Scientist: The target is a TlpA family protein disulfide reductase from Paenibacillus: MINENGPDLWSFLPDKDYIDQSGNALNLRSIQERKVLLFISMHCVRCMELVPELQQIHLPQARVILFSTGSEEDHKELDEFLQRKWPIISLSSEQMEQDFLIRSHPFGLVANENHQICDKGTVYSSNELLELVGTRGEGTLISVLRNYVRRK

The starting design is a 72-residue minibinder: SIVRRQIEWLARMLLRIADDLTMEEADHGLAKLRRLINASTEEEFSDEYFERFKKRLKRLVREKDERKAREQ

Backbone model:
């Protein structure tokens, strides 16, 4: 049985500054577009399998931010492999749980322009990421059915 | 090539995280690596290459399991 991962739908994103791989400050609430937060660990085989698929993906209708647990060296390699296309924010496992209630990886959150989480789910492939981003993130019957299917 | 870069990324990362893998997780990663190799047309990424890599990764995971058992 998969236990709940991630924050409740319609929760607000944290109002705090994160530091990306280039040293730039990033506050999620300053991003007015739809946001996709992708959570990975550099110690997770499913995450390392996902990364090659991310190399070719294009998500023009959303701002994508990667949150990753790993060393600075690991994140430099990740950034180079992804051709610097997305901000990468280094977080410890403790910070991921504290700030986002994320306890397993890989996992995705979608937040709307009001900074509320409107969809969430595990992301094991680029197709699953595209499906997650393609929804409106209602917190409705559709979201429940999607989560049910993923458990199987 | 793109497929070559994907193979190299995954192979390198599996070896780097071997201390964190169960044998089941290693087998899962190996299955993905095999699929990438099958998509490649480069002679370097042969069945022999895969079998050598598989043996190396599984050895690292077994050695890690034995080491951690001794530390108990």
């Amino acid at each position: 049985m998969i236990n709940e991962n991630g924050p409740d739908l319609w929760s607000f994103l944290p109002d705090k500054d994160y530091i990306d791989q280039s040293g730039n400050a990033l506050n999620l609430r300053s991003i007015q577009e739809r946001k996709v937060l992708l959570f990975i660990s550099m110690h997770c085989v499913r995450c390392m399998e996902l990364v090659p698929e991310l190399q070719q993906i294009h998500l023009p209708q959303a701002r994508v931010i990667l949150f990753s647990t790993g060393s600075e060296e690991d994140h430099k390699e990740l950034d180079e492999f992804l051709q610097r296309k997305w901000p990468i924010i280094s977080l410890s496992s403790e910070q991921m749980e504290q700030d986002f209630l994320i306890r397993s990886h890989p996992f995705g959150l979608v937040a709307n322009e009001n900074h509320q989480i409107c969809d969430k789910g595990t992301v094991y492939s680029s197709n699953e990421l595209l499906e997650l981003v393609g929804t409106r993130g209602e917190g409705t019957l559709i979201s429940v059915l999607r989560n049910y299917v993923r458990r199987k | 090539s793109i497929v070559r870069r994907q193979i190299e990324w995954l192979a390198r990362m599996l070896l780097r995280i071997a201390d964190d893998l169960t044998m089941e997780e290693a087998d899962h990663g190996l299955a993905k690596l095999r699929r990438l190799i099958n998509a490649s047309t480069e002679e370097e990424f042969s069945d022999e290459y895969f079998e050598r890599f598989k043996k190396r990764l599984k050895r690292l995971v077994r050695e890690k399991d034995e080491r951690k058992a001794r530390e108990q």

Where do they meet?

Colleague: The target offers a hydrophobic patch of Met48, Val51, Pro52, Leu78 and Phe81, with acidic Asp74 and Glu77 on one side and Glu49 and Glu53 on another. The binder's first helix sets Trp9 into the patch and reaches along to the target's His43. Its second helix lies against the target's Val45, Arg46 and Glu49. All structures and effects here are computed predictions for the interface, not measurements.

Scientist: With the starting design as the current lead, what do Q6M and E25R do?

Colleague: Predicted binding is greatly reduced, and the mutant has no reliable placement. Binder Gln6 hydrogen-bonds to the backbone of target Pro52, which methionine's side chain cannot do. Binder Glu25, against target Val45, also reverses charge. Either could be responsible.

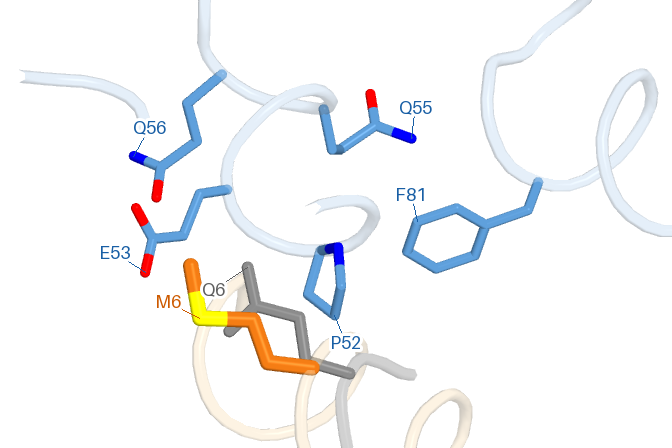
Q6M near target Pro52, Gln56 and Phe81, with the old side chain gray, the new one orange and target residues blue. Only one of the repeated predictions is pictured each time, with dashes for its possible hydrogen bonds; the text follows the consensus of the predictions, so the two can differ.

Scientist: What about W9F, H28S and S46T?

Colleague: They are predicted to be harmless, though the lead stays. Binder Phe9 keeps target Met48, Val51, Leu78 and Phe81, but loses tryptophan's other contacts, including a hydrogen bond to the Met48 backbone. Binder Ser28 still hydrogen-bonds to target Glu49 while letting go of Arg46. The binder's loop position 46 makes no lasting contact either way.

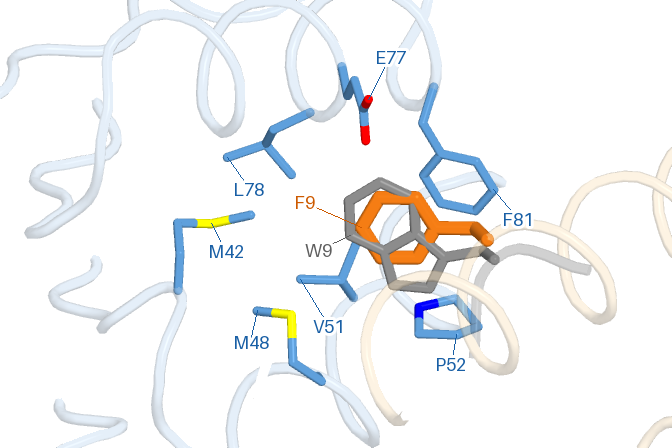
W9F among target Met48, Val51, Leu78 and Phe81.

Scientist: And E25V, H28N and K32R?

Colleague: That set is predicted to be very harmful, leaving the binding mode uncertain. It alters the second helix's contacts with target Val45, Arg46, Glu49 and Glu53 all at once. Arginine keeps the charge that binder Lys32 pairs with Glu53, so a lost positive charge is not the explanation.

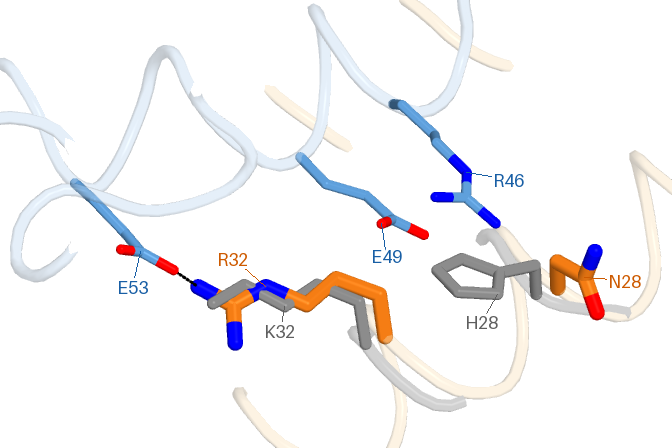
K32R and H28N beside target Arg46, Glu49 and Glu53.

Scientist: How do R5K and R16D fare?

Colleague: Predicted binding is sharply reduced, with no dependable pose. Binder Arg5 rests on target Phe81, and Arg16 forms salt bridges with target Asp74 and Glu77. An aspartate facing those acids would probably be repelled, although R5K may contribute.

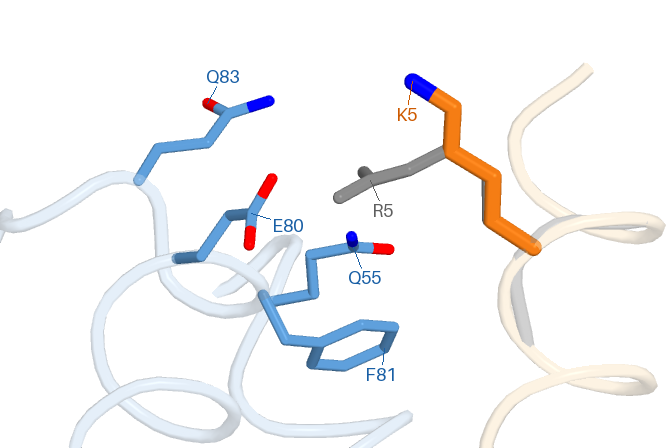
R5K near target Gln55 and Phe81, overlaid on the earlier design's pose.

Scientist: Suppose we make E25V, G29Q and K32P.

Colleague: The mutant is predicted to be very harmful. The binder shifts, and none of the three positions holds a stable contact. Binder Ile2 also leaves target Gln56, and His28 leaves target Arg46 and Glu49. Proline may distort the second helix, and glutamine adds bulk where Gly29's backbone bonds to Glu49.

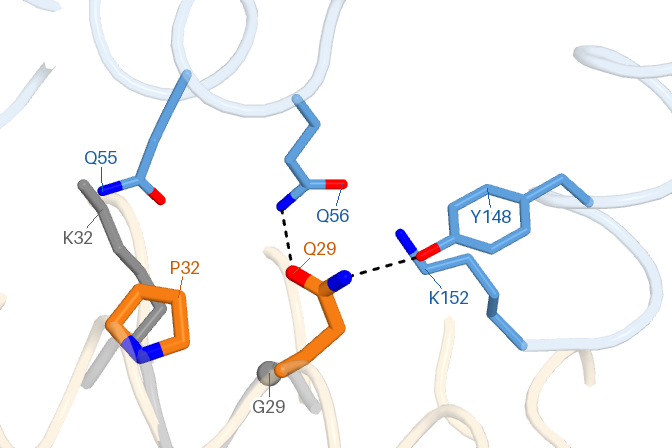
G29Q and K32P with target Gln55, Gln56, Tyr148 and Lys152, the old binder overlaid on the new pose.

Scientist: What happens with R5A and R16K?

Colleague: Predicted binding is essentially unchanged, so neither is kept. Binder Ala5 only grazes target Gln55 and Phe81, while Lys16 bridges to target Asp74 alone. Binder Leu21 gains target Val45, and Asp20 stops packing against target His43. Neither arginine appears indispensable.

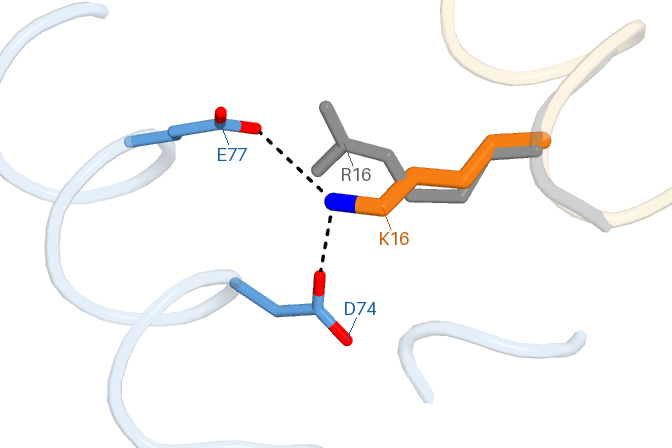
R16K beside target Asp74 and Glu77.

Scientist: Take Q6F, R12E and L14I.

Colleague: Together they are predicted to be strongly harmful, and no convincing complex emerges. Phenylalanine cannot supply binder Gln6's hydrogen bond to target Pro52, and Glu12 puts an acid where arginine pairs with target Glu77. Both are plausible causes. Binder Leu14 only brushes target Val45.

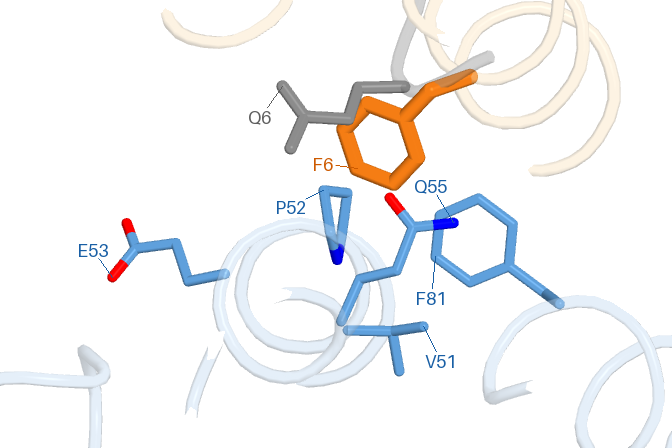
Q6F near target Val51, Pro52 and Phe81, overlaid on the earlier design's pose.

Scientist: What about R16K with G29H?

Colleague: Predicted binding is much reduced, and the pose is unresolved. Since R16K is tolerated alongside R5A, suspicion falls on G29H. Binder Gly29 brings its backbone close enough to hydrogen-bond with target Glu49, and a ring may obstruct that approach.

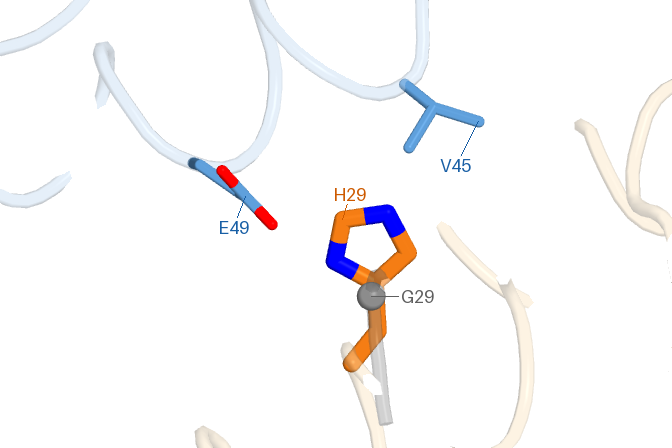
G29H beside target Val45 and Glu49.

Scientist: And I2T, L14K and E25I?

Colleague: These are predicted to be very harmful, with no trustworthy placement. In the lead, binder Ile2 lies against target Gln56, while Leu14 and Glu25 are by target Val45. Isoleucine might seem a natural partner for valine, but this combination does not support that. The contacts do not identify a culprit.

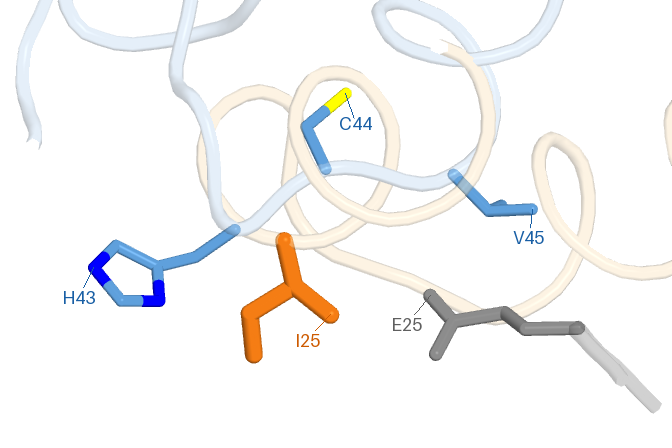
E25I near target His43, Cys44 and Val45, overlaid on the earlier design's pose.

Scientist: How about Q6W, I17S and G29N?

Colleague: Predicted binding is heavily reduced, without a credible pose. Tryptophan replaces the binder amide that bonds to target Pro52, serine shrinks the side chain against target His43, and asparagine may crowd target Glu49. Their effects cannot be separated.

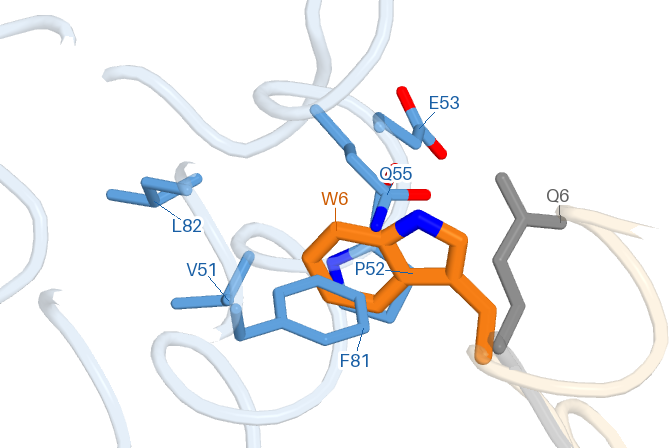
Q6W near target Val51, Pro52 and Phe81, overlaid on the earlier design's pose.

Scientist: What do M13R and D20H do?

Colleague: They are predicted to be helpful, and this mutant becomes the current lead. Binder Met13 simply rests on target Met48. Arg13 preserves that packing, adds salt bridges to target Asp74 and Glu77, and hydrogen-bonds to the Met42 backbone. Its long stem and charged tip seem suited to this boundary between greasy and acidic surface. Binder His20 lies against target His43 without aspartate's hydrogen bond. The contacts point to Arg13, but the mutations come together.

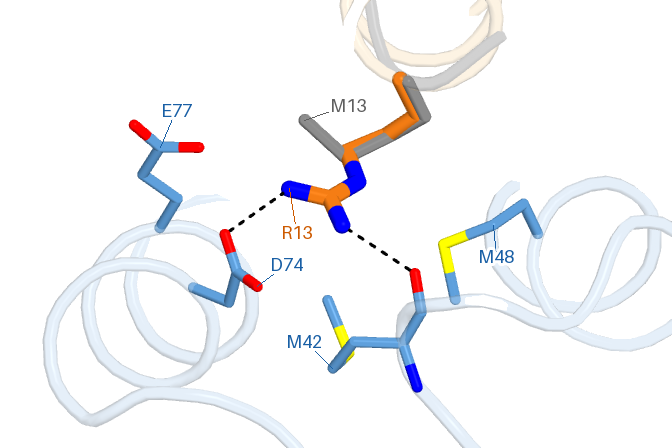
M13R among target Met42, Met48, Asp74 and Glu77.

Scientist: On that lead, what about W9Y, R16V and E25L?

Colleague: Predicted binding is greatly reduced, and the binder has no clear placement. Binder Trp9 now contacts target Met48, Val51 and Phe81, a nonpolar setting that may suit tyrosine's hydroxyl poorly. Val16 cannot form salt bridges with target Asp74 and Glu77, and Leu25 removes the acid by target Val45.

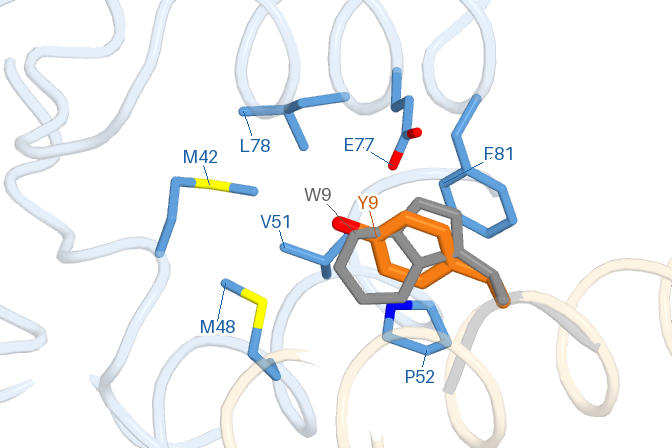
W9Y among target Met48, Val51 and Phe81, overlaid on the earlier design's pose.

Scientist: And I2V, R5K and G29Y?

Colleague: They are predicted to be very harmful. Binder Val2 keeps target Gln56, but Lys5 trades a hydrogen bond to the target's Phe81 backbone for contact with Gln55. Binder Tyr29 packs against target Val45 and Glu49 and bonds to the Arg46 backbone, while Lys32 gains a salt bridge to Glu49. Yet binder Ile17 and His20 lose target His43, and Glu25 loses Val45. The ring may wedge that end of the interface open.

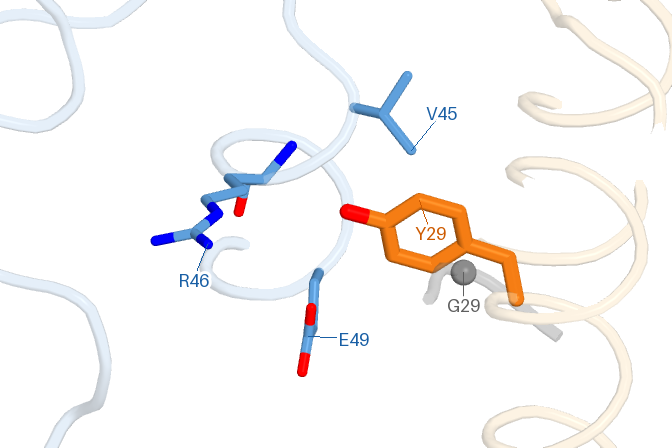
G29Y beside target Val45, Arg46 and Glu49.

Scientist: What comes of R13K and I17V?

Colleague: Predicted binding is sharply reduced. Binder Lys13 retains target Met48 and both salt bridges, but lacks the hydrogen bond to the Met42 backbone. The shorter Val17 hardly reaches target Met42 and His43, and binder His20 loses His43. Charge alone seems insufficient when the hold on this target loop loosens.

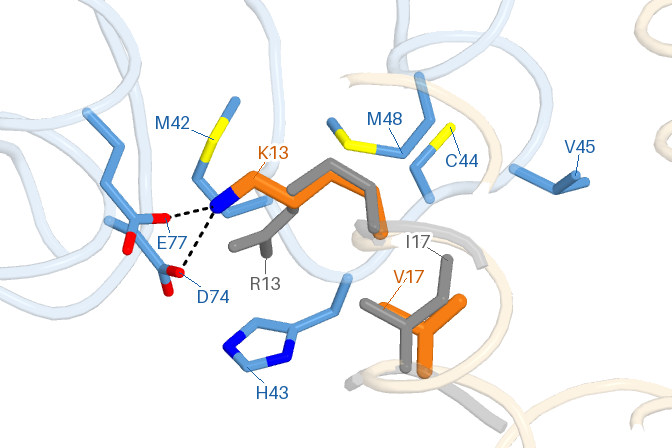
R13K and I17V near target Met42, His43, Met48, Asp74 and Glu77.

Scientist: How do R5M, R13K and G29S compare?

Colleague: They are predicted to be harmful, though less severely. Binder Lys13 again misses the target's Met42 backbone, and Met5 loses the bond to the Phe81 backbone. Ser29 does hydrogen-bond to target Glu49. Binder Ile17 and Leu21 gain target Val45, and Trp9 bonds to the Met48 backbone, but binder Leu10, His20 and His28 lose packing against target Met48, His43 and Glu49, respectively. The gains apparently do not cover the losses.

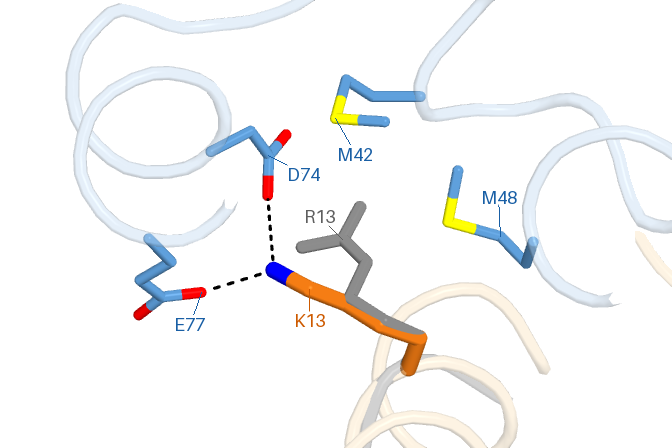
R13K among target Met42, Met48, Asp74 and Glu77.

Scientist: What about W9F, R16K and E25D?

Colleague: Predicted binding is improved, making this the current lead. Binder Phe9 keeps target Met48, Val51 and Phe81 and adds Pro52, Glu77 and Leu78. Lys16 bridges only to target Glu77, and Asp25 stays against target Val45. Binder Arg12 gains packing with Glu77, and Leu21 with Val45. W9F and R16K each appear in a harmless mutant of the starting design, so the benefit may depend on Arg13, Asp25 or the combination.

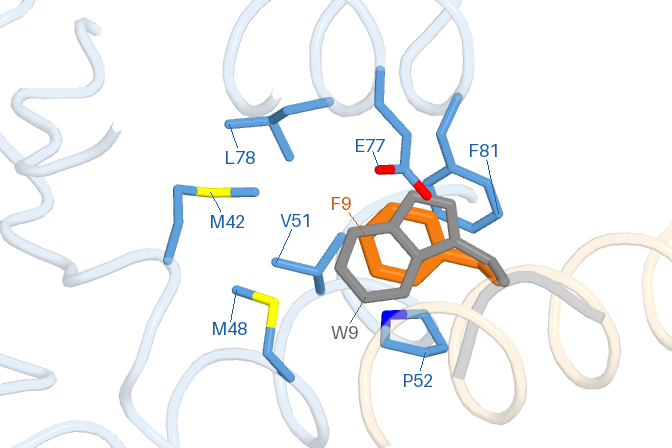
W9F among target Met48, Val51, Pro52, Glu77, Leu78 and Phe81.

Scientist: And F9Y, R13Q and K16Q?

Colleague: That mutant is predicted to be very harmful, with no reliable binding mode. The glutamines remove two binder charges facing the target's Asp74 and Glu77 patch, and tyrosine again brings a hydroxyl to the hydrophobic center. Either change could explain it.

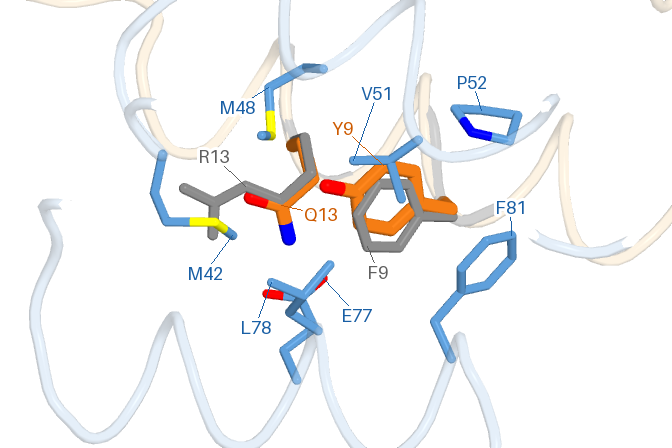
F9Y and R13Q near target Met42, Met48, Glu77 and Phe81, overlaid on the earlier design's pose.

Scientist: Which design is best overall?

Colleague: The one carrying W9F, M13R, R16K, D20H and E25D. Its interface is confidently modelled, and its predicted binding is greatly improved over the start. Its sequence is: SIVRRQIEFLARRLLKIADHLTMEDADHGLAKLRRLINASTEEEFSDEYFERFKKRLKRLVREKDERKAREQ

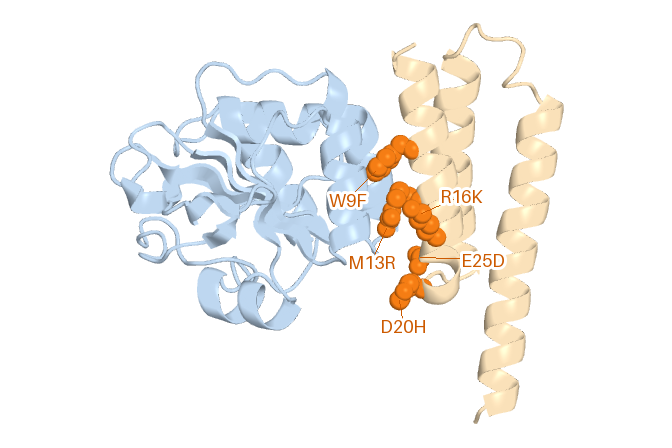
The final complex, with the target pale blue, the binder pale orange and side chains that differ from the start as orange spheres.

Scientist: So what does this target want from a binder?

Colleague: The predictions favor phenylalanine or tryptophan at binder position 9, filling the target's patch around Met48 and Phe81. They favor positive side chains at binder positions 12, 13 and 16, facing target Asp74 and Glu77, especially an arginine at 13 that also reaches the Met42 backbone.

Around that center, they favor binder Gln6 bonding to target Pro52, Ile17 and His20 against target His43, and an acid at binder position 25, though its contact with target Val45 does not explain why. Binder Gly29 allows a close approach to target Glu49, with His28 and Lys32 making polar contacts alongside.

Since the mutations come in groups, the warnings are inferences. The predictions discourage tyrosine at binder position 9, hydrophobic replacements at 6 or 25, bulk at 29, proline in the second helix, and acidic or uncharged substitutes for the positive side chains facing the target's Asp74 and Glu77.